# Recognising a mixed polar and aromatic surface on a DUF7674 protein

A site that mixes hydrophobic and polar groups poses a double problem: a partner must cover the greasy surfaces while compensating any polar group that it takes out of water. The target here, a DUF7674 domain-containing protein from Bacillales, presents such a site, with aromatic, aliphatic and charged side chains spread over helices and loops.

Target sequence: MMNLIYKNIVQEMLKIIPQLLPFYEKELEDLWIKEGEIPPHVAFGNILNPFLMNQLQKQQLTIEDEQLLVRIFIFLENMALSNDVEIRNVVCVTVMARIGDDINVLKNALKYVGNETRRLSREVETLYGRKVNLNILQ

Starting minibinder, 65 residues: MSEEEEEREKEIEELKEAIKELMELFDYIFRNPELFGDMTPREAMDLYTQIAEALMNRVLELMAQ

Co-folded model of the target and the binder:
């Protein structure tokens, strides 16, 4: 199991999901950041989330798209299994909270979501009182 | 360079620093979500985006002068 550290999680995201690197670099350029990096909740919220929402809304996914989604959700499961509550919170209140905004996106995500990520999704849906979402999450 | 140009350049740099501080603030608040009270994480991220866009637009306006 990968030992993830909160301050490094954005760099780990970019290593594991290199398809996000152009989006991260554009955000740095748009924000005029020459040194430093975008903090985890902002980076996952502004870079990973739009990418995930777009991919999970597609009617048809190529095999390459599905393989990328599998890799992303394996990474999220590794974060969900972390002993660091701050890393688990990124999965819970930033990533899965956003996916749950659209029940059809959530349904499409269930094919890829690991067991601990699913548990965190139920936690955030409980927090928001989204009962229809909870029914599909069990 | 005029005094007005120097003041405008200083404001631009201050706004860019404010954007960086905003990112760090929102990351802190997300790590301590009780600080948002009744605001959901989605509403918090939308608020961040709205404020960040306003600051970026002001920077662009000053740069166009």
């Amino acid at each position: 199991m990968m030992n993830l550290i909160y301050k490094n999680i954005v760099q780990e995201m970019l290593k594991i999901i290199p398809q996000l690197l152009p989006f991260y670099e554009k955000e740095l350029e748009d924000l005029w950041i020459k040194e430093g990096e975008i903090p985890p909740h902002v980076a996952f919220g502004n870079i990973l989330n739009p990418f995930l929402m777009n991919q999970l809304q597609k009617q048809q996914l190529t095999i390459e798209d599905e393989q990328l989604l599998v890799r992303i959700f394996i990474f999220l499961e590794n974060m969900a299994l972390s002993n660091d509550v701050e890393i688990r919170n990124v999965v819970c209140v930033t990533v899965m909270a956003r996916i749950g905004d659209d029940i059809n996106v959530l349904k499409n995500a269930l094919k890829y979501v690991g067991n601990e990520t699913r548990r965190l999704s139920r936690e955030v849906e409980t927090l928001y009182g989204r009962k229809v979402n909870l029914n599909i999450l069990q | 360079m005029s005094e007005e140009e120097e003041e405008r350049e200083k404001e631009i740099e201050e706004l860019k620093e404010a954007i960086k501080e905003l990112m760090e603030l929102f990351d802190y608040i997300f790590r301590n979500p009780e600080l948002f009270g009744d605001m959901t994480p989605r509403e918090a991220m939308d608020l961040y985006t709205q404020i960040a866009e306003a600051l970026m637009n002001r920077v662009l306006e000053l740069m166009a002068q």

The binder lays two helices across a surface that includes the target's loop residues Trp32 and Pro39 and its helical residues Tyr6, His41, Asn46 and Asp101. No experiment stands behind the structures or binding outcomes described here; all are computed predictions. Each mutant alters the binder and is ranked against the working design, the best variant up to that point.

## 1. Phe30 to Gln

Scoring Phe30 to Gln suggests poorer predicted binding to the target. In the starting design, this ring on the first helix rests against the target's His41. The mutant cannot be placed with confidence, so its contacts are unknown, but a polar amide plausibly makes a poor substitute for a hydrophobic surface. The starting sequence remains the working design.

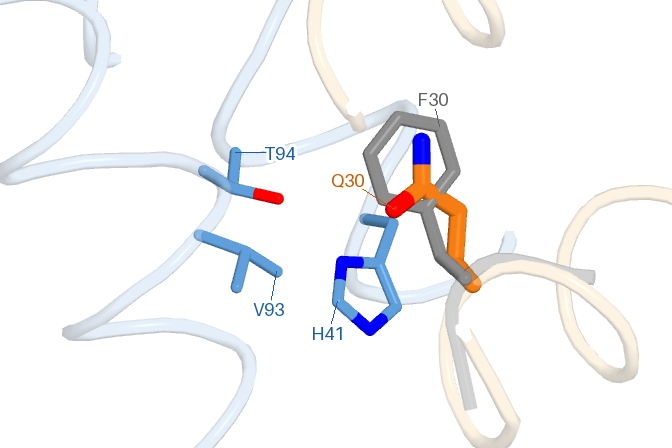
Phe30 to Gln, with the old side chain in gray, the new one in orange, and the target's His41, Val93 and Thr94 in blue. Only one of the repeated predictions is pictured each time, with dashes for its possible hydrogen bonds; only those that persist from model to model count as bonds in the text.

## 2. Asp27 to Glu and Phe30 to Met

For the mutant combining Asp27 to Glu with Phe30 to Met, the predicted affinity declines. The binder's Asp27 lies against the target's Pro39 and hydrogen-bonds to its Tyr6 and His41 backbone. Glutamate may overshoot those partners, while methionine replaces a rigid ring with a flexible chain. No reliable pose emerges, either change could be responsible, and neither is kept.

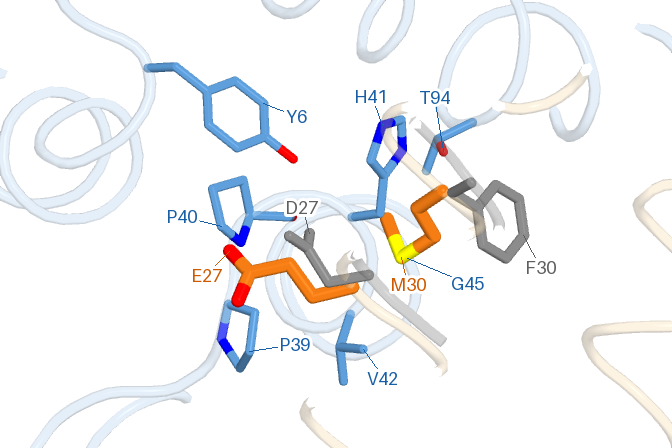
Asp27 to Glu and Phe30 to Met, overlaid on the earlier pose beside the target's Tyr6, Pro39 and His41.

## 3. Met23 to Tyr

The Met23 to Tyr mutation is predicted to compromise affinity for the target. Methionine reaches from the first helix into a cluster formed by the target's Leu31, Ile33, Ile38, Pro39 and Val42. The mutant's placement is uncertain, but a broad, rigid phenol probably conforms less well to this irregular hydrophobic patch. Methionine stays.

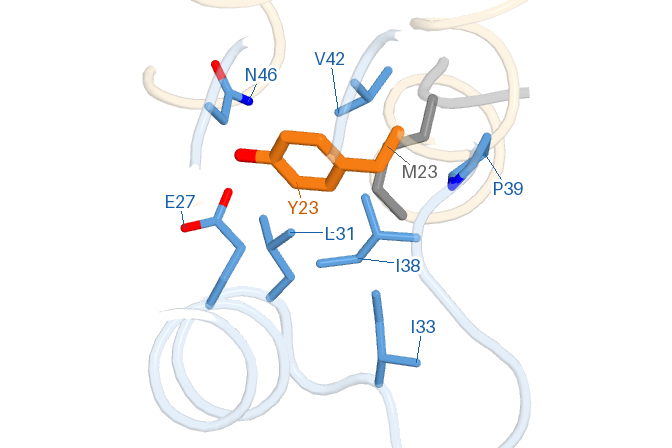
Met23 to Tyr, overlaid on the earlier pose among the target's Leu31, Ile33, Ile38, Pro39 and Val42.

## 4. Glu24 to Asn and Arg31 to Glu

Put simply, Glu24 to Asn with Arg31 to Glu is expected to make this binder stick less tightly. Of these first-helix residues, Glu24 has no consistent partner, whereas Arg31 leans on the target's Tyr6 and Glu86. Repulsion between neighbouring carboxylates is a reasonable suspect, although the mutations are not separated and no dependable complex is obtained. Both are dropped.

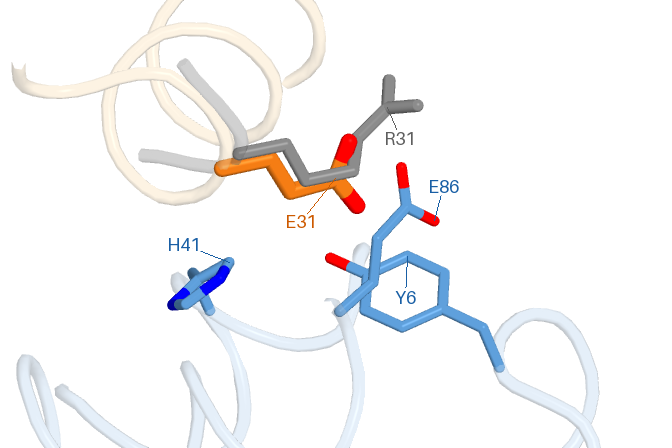
Arg31 to Glu, overlaid on the earlier pose near the target's Tyr6, His41 and Glu86.

## 5. Lys16 to Arg and Arg31 to Ile

With Lys16 to Arg and Arg31 to Ile, computed binding strength seems lower than for the working design. Lys16, on the first helix, lies against the target's Trp32, and arginine preserves its charge while changing its shape. Isoleucine at binder position 31 gives up both charge and reach near the target's Glu86. Without a credible pose the cause remains open, and the working design stands.

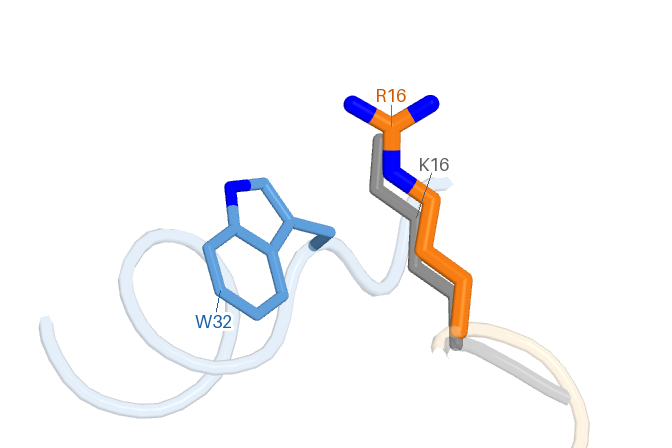
Lys16 to Arg, overlaid on the earlier pose next to the target's Trp32.

## 6. Glu24 to Lys and Leu60 to Arg

Modelling says that Glu24 to Lys with Leu60 to Arg weakens the interface. Leu60, on the second helix, offers a nonpolar surface to the target's Trp32, which a long, charged arginine may fail to reproduce. The charge reversal at binder position 24 removes no persistent contact but could also contribute. The mutant's geometry is unresolved, and it is set aside.

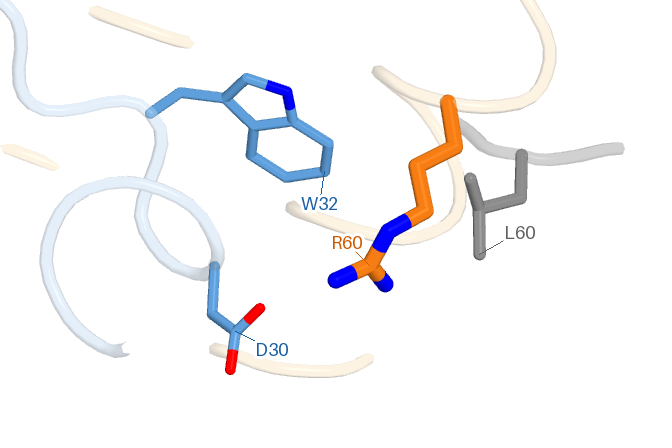
Leu60 to Arg beside the target's Asp30 and Trp32.

## 7. Tyr48 to Ala and Leu60 to Tyr

Scoring Tyr48 to Ala with Leu60 to Tyr suggests poorer predicted binding. On the second helix, Tyr48 covers the target's Val42 and Leu60 meets its Trp32. Alanine may leave a gap at the first site, and tyrosine may crowd the second, but there is no trustworthy structure against which to check either idea. Neither mutation is retained.

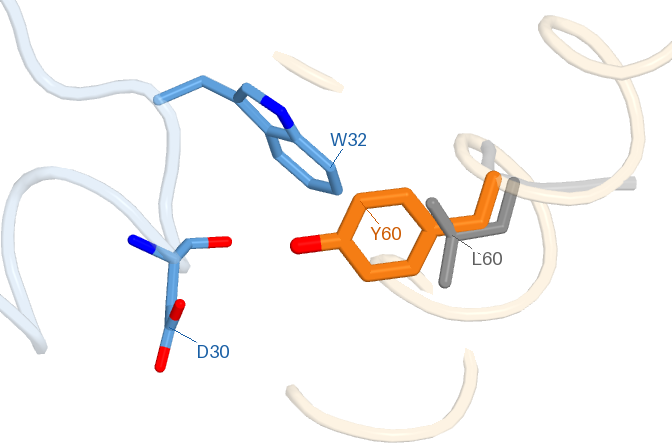
Leu60 to Tyr, overlaid on the earlier pose near the target's Asp30 and Trp32.

## 8. Pro41 to Arg and Arg42 to Ile

For the mutant pairing Pro41 to Arg with Arg42 to Ile, the modelled affinity declines. At the start of the second helix, Pro41 sits against the target's Val93 and Tyr128, and Arg42 forms a salt bridge with the target's Asp101. Isoleucine cannot make that ion pair, and an arginine one position earlier may be badly placed to recover it. The new contacts cannot be assigned, and both original residues stay.

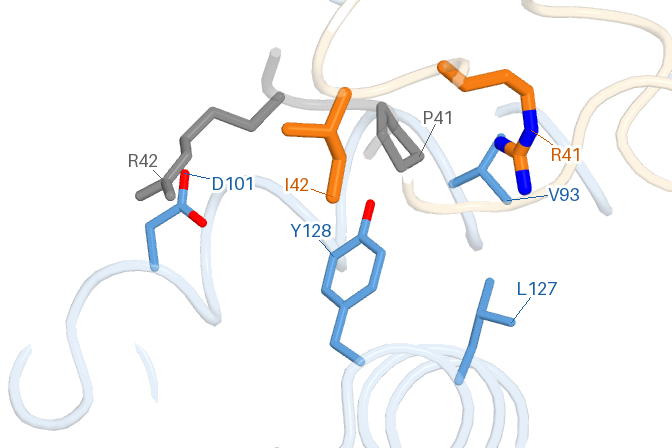
Pro41 to Arg and Arg42 to Ile, overlaid on the earlier pose by the target's Val93, Asp101 and Tyr128.

## 9. Val59 to Glu

The Val59 to Glu mutation compromises predicted affinity for the target. Val59 is another second-helix residue touching the target's Trp32. Although the mutant finds no convincing orientation, a likely cost is that a carboxylate would shed water against the indole ring with little in return. Valine is retained.

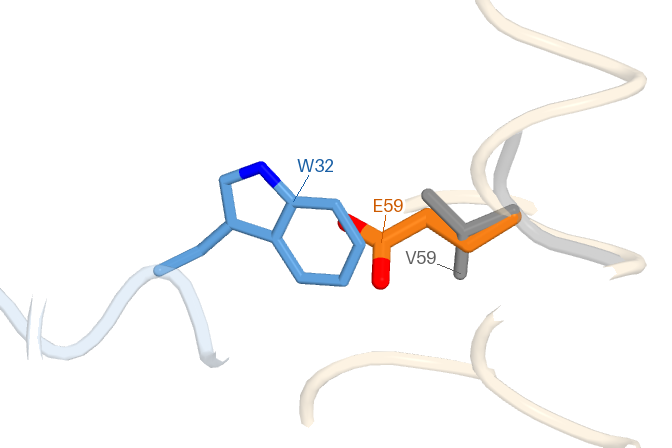
Val59 to Glu, overlaid on the earlier pose beside the target's Trp32.

## 10. Lys16 to Glu and Phe30 to Tyr

Together, Lys16 to Glu and Phe30 to Tyr are predicted to make the binder stick less tightly. The first reverses a charge beside the target's Trp32, whose electron-rich face generally prefers cations. The second adds a hydroxyl, which needs room and a partner, to the ring against the target's His41. Either could be costly, and the complex is too uncertain to decide. The working design is unchanged.

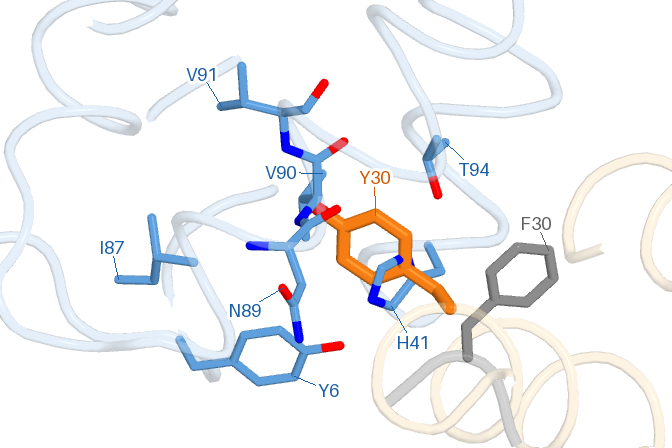
Phe30 to Tyr, overlaid on the earlier pose near the target's Tyr6, His41, Asn89 and Thr94.

## 11. Met56 to Lys

Predicted binding strength for the Met56 to Lys mutant seems far higher than for the working design. Methionine at this second-helix position touches the target's Leu31 and Trp32, while lysine keeps only the tryptophan contact. The contacts alone therefore do not explain so large a gain.

One interpretation is that lysine's methylene chain still covers the indole while its positive tip suits the ring or the target's nearby Asp30, although no salt bridge is seen. Lys56 is carried into the working design.

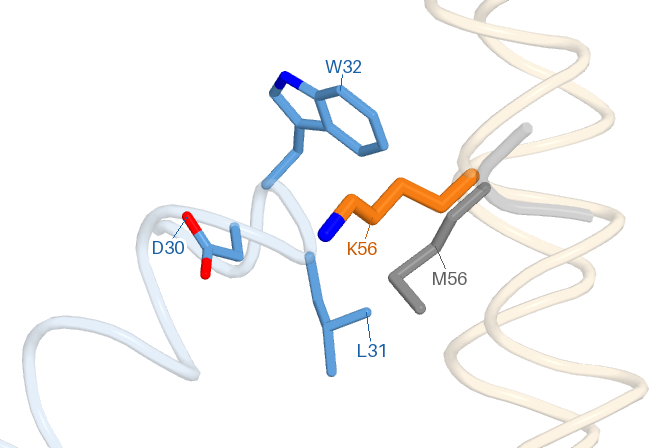
Met56 to Lys beside the target's Asp30, Leu31 and Trp32.

## 12. Phe30 to Ile and Thr49 to Asn

Modelling says that Phe30 to Ile with Thr49 to Asn strengthens the interface. Isoleucine maintains the contact with the target's His41. On the second helix, Thr49 only grazes the target's Asn46, whereas the longer asparagine reaches it with a hydrogen bond.

Elsewhere, binder Lys20 gains a hydrogen bond to the backbone of target Glu35, and binder Met45 meets target Val42. Packing is lost between binder Pro41 and target Tyr128, and between binder Arg42 and target Arg98 and Asp101. The paired amides offer an attractive explanation, but neither mutation is tested alone. Both enter the working design.

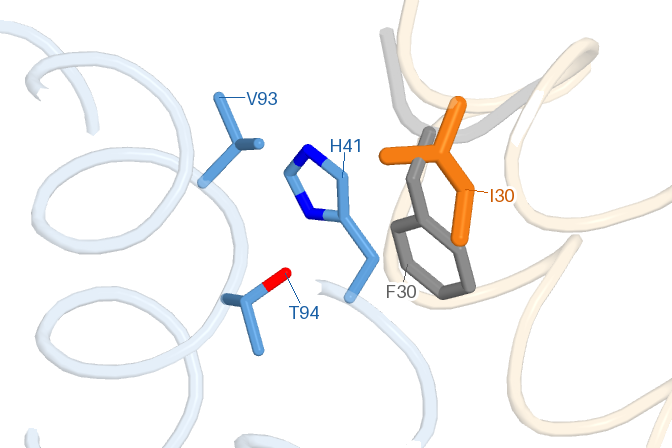
Phe30 to Ile beside the target's His41, Val93 and Thr94.

## 13. Asp27 to Thr and Lys56 to Met

Scoring Asp27 to Thr with Lys56 to Met suggests much poorer predicted binding. Threonine still touches the target's Pro39 but loses the hydrogen bonds to its Tyr6 and His41 backbone. Methionine, like lysine, contacts the target's Trp32, yet its return undoes the favourable change of mutant 11. Binder residues Ile19, Lys20 and Met23 also lose touch with target Leu31, Glu35 and Ile38, respectively. Both mutations probably contribute, and neither is kept.

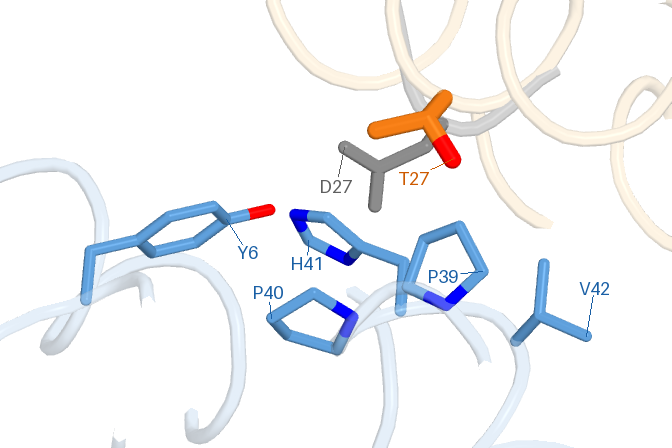
Asp27 to Thr among the target's Tyr6, Pro39 and His41.

## 14. Glu6 to Lys

For the Glu6 to Lys mutant, the computed affinity holds about steady. Neither side chain makes a lasting contact with the target, which probably explains why a charge reversal is tolerated. The hydrogen bond from binder Lys20 to the backbone of target Glu35 disappears, suggesting that it matters little. The working design keeps Glu6.

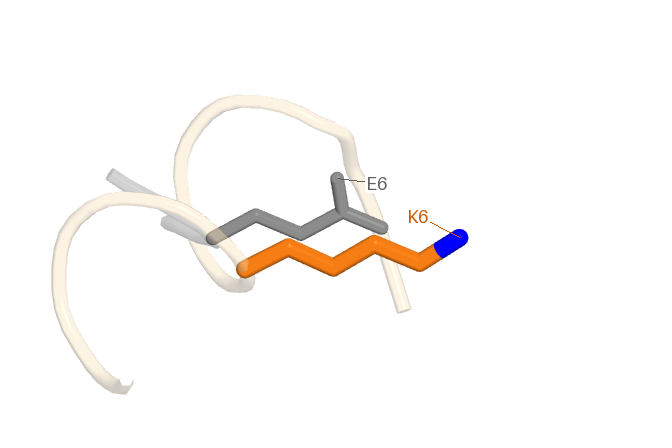
Glu6 to Lys, with no target residue near enough to be drawn.

## 15. Ile19 to Tyr and Asp27 to Lys

The Ile19 to Tyr and Asp27 to Lys mutations together severely compromise predicted affinity. Ile19, on the first helix, fits against the target's Leu31 and Trp32, where tyrosine may be too bulky. A lysine side chain cannot accept the hydrogen bonds that aspartate receives from the target's Tyr6 and His41 backbone. No reliable bound arrangement is found, and the loss cannot be apportioned. Both are discarded.

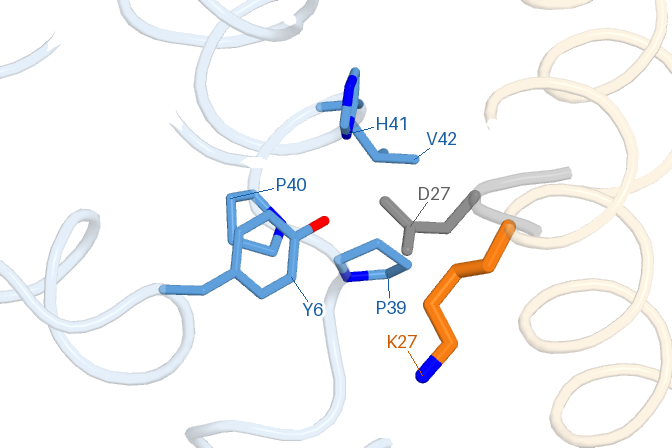
Asp27 to Lys near the target's Tyr6, Pro39 and His41.

## 16. Ile30 to Phe and Ala44 to Val

Put simply, Ile30 to Phe with Ala44 to Val is predicted to make this binder stick more tightly. The restored phenylalanine keeps the contact with the target's His41, and its backbone now hydrogen-bonds to the target's Asn89. Position 44, on the second helix, has no regular target partner as either alanine or valine.

Binder Pro41 gains contact with target Ala97 and Tyr128, while binder Met45 leaves target Val42 and Gly45, and the bond from binder Lys20 to target Glu35 is lost. Valine may subtly alter how the helices sit, but its effect cannot be separated from the ring's return. Both mutations are carried forward.

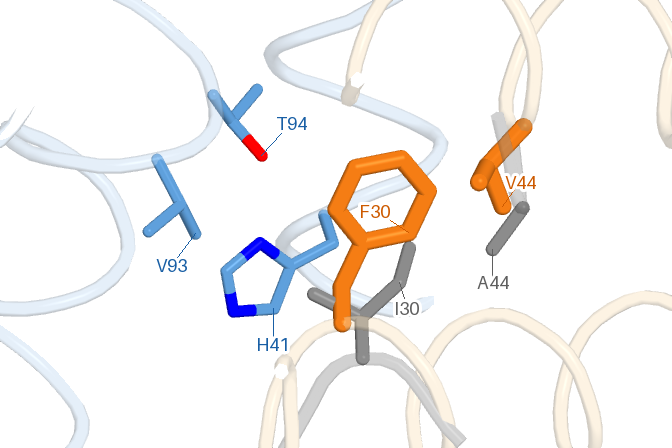
Ile30 to Phe and Ala44 to Val, with the target's His41, Val93 and Thr94.

## What the target asks of a binder

Mutant 16 is the best design overall, ranking far above the start with a confidently predicted interface. Its net changes are Ala44 to Val, Thr49 to Asn and Met56 to Lys.

Final sequence: MSEEEEEREKEIEELKEAIKELMELFDYIFRNPELFGDMTPREVMDLYNQIAEALKNRVLELMAQ

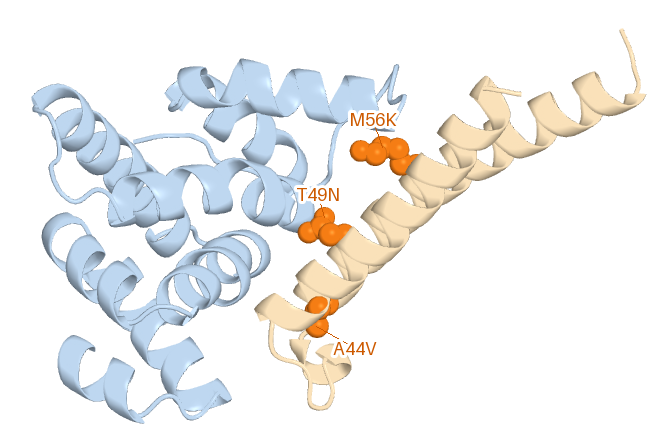
The final complex, with the target in pale blue, the binder in pale orange, and side chains that differ from the start as orange spheres.

The predictions favour surrounding the target's Trp32 with the binder's nonpolar Ile19, Val59, Leu60 and Met63, together with Lys16 and Lys56. Lysine at position 56 is the only gain traced to a single mutation. Nearby, flexible Met23 suits the target's Ile33, Ile38 and Pro39, and binder Tyr48 covers target Val42. Against the target's His41, binder position 30 does best with a hydrophobe, with phenylalanine and isoleucine each appearing in an improved design.

The favoured polar groups match their partners in reach and charge. A short carboxylate at binder position 27 accepts hydrogen bonds from the target's Tyr6 and His41 backbone, and an amide at 49 meets its Asn46. Binder Arg31 and Arg42 pair with target Glu86 and Asp101, respectively, while compact binder Pro41 rests on target Ala97 and Tyr128.

The single mutants argue against tyrosine at binder position 23, glutamine at 30 and glutamate at 59. With less certainty, because the changes come in pairs, the predictions also discourage replacing the binder's Asp27, removing either salt-bridging arginine, trimming Tyr48, or crowding the target's tryptophan with larger side chains at binder positions 19 and 60.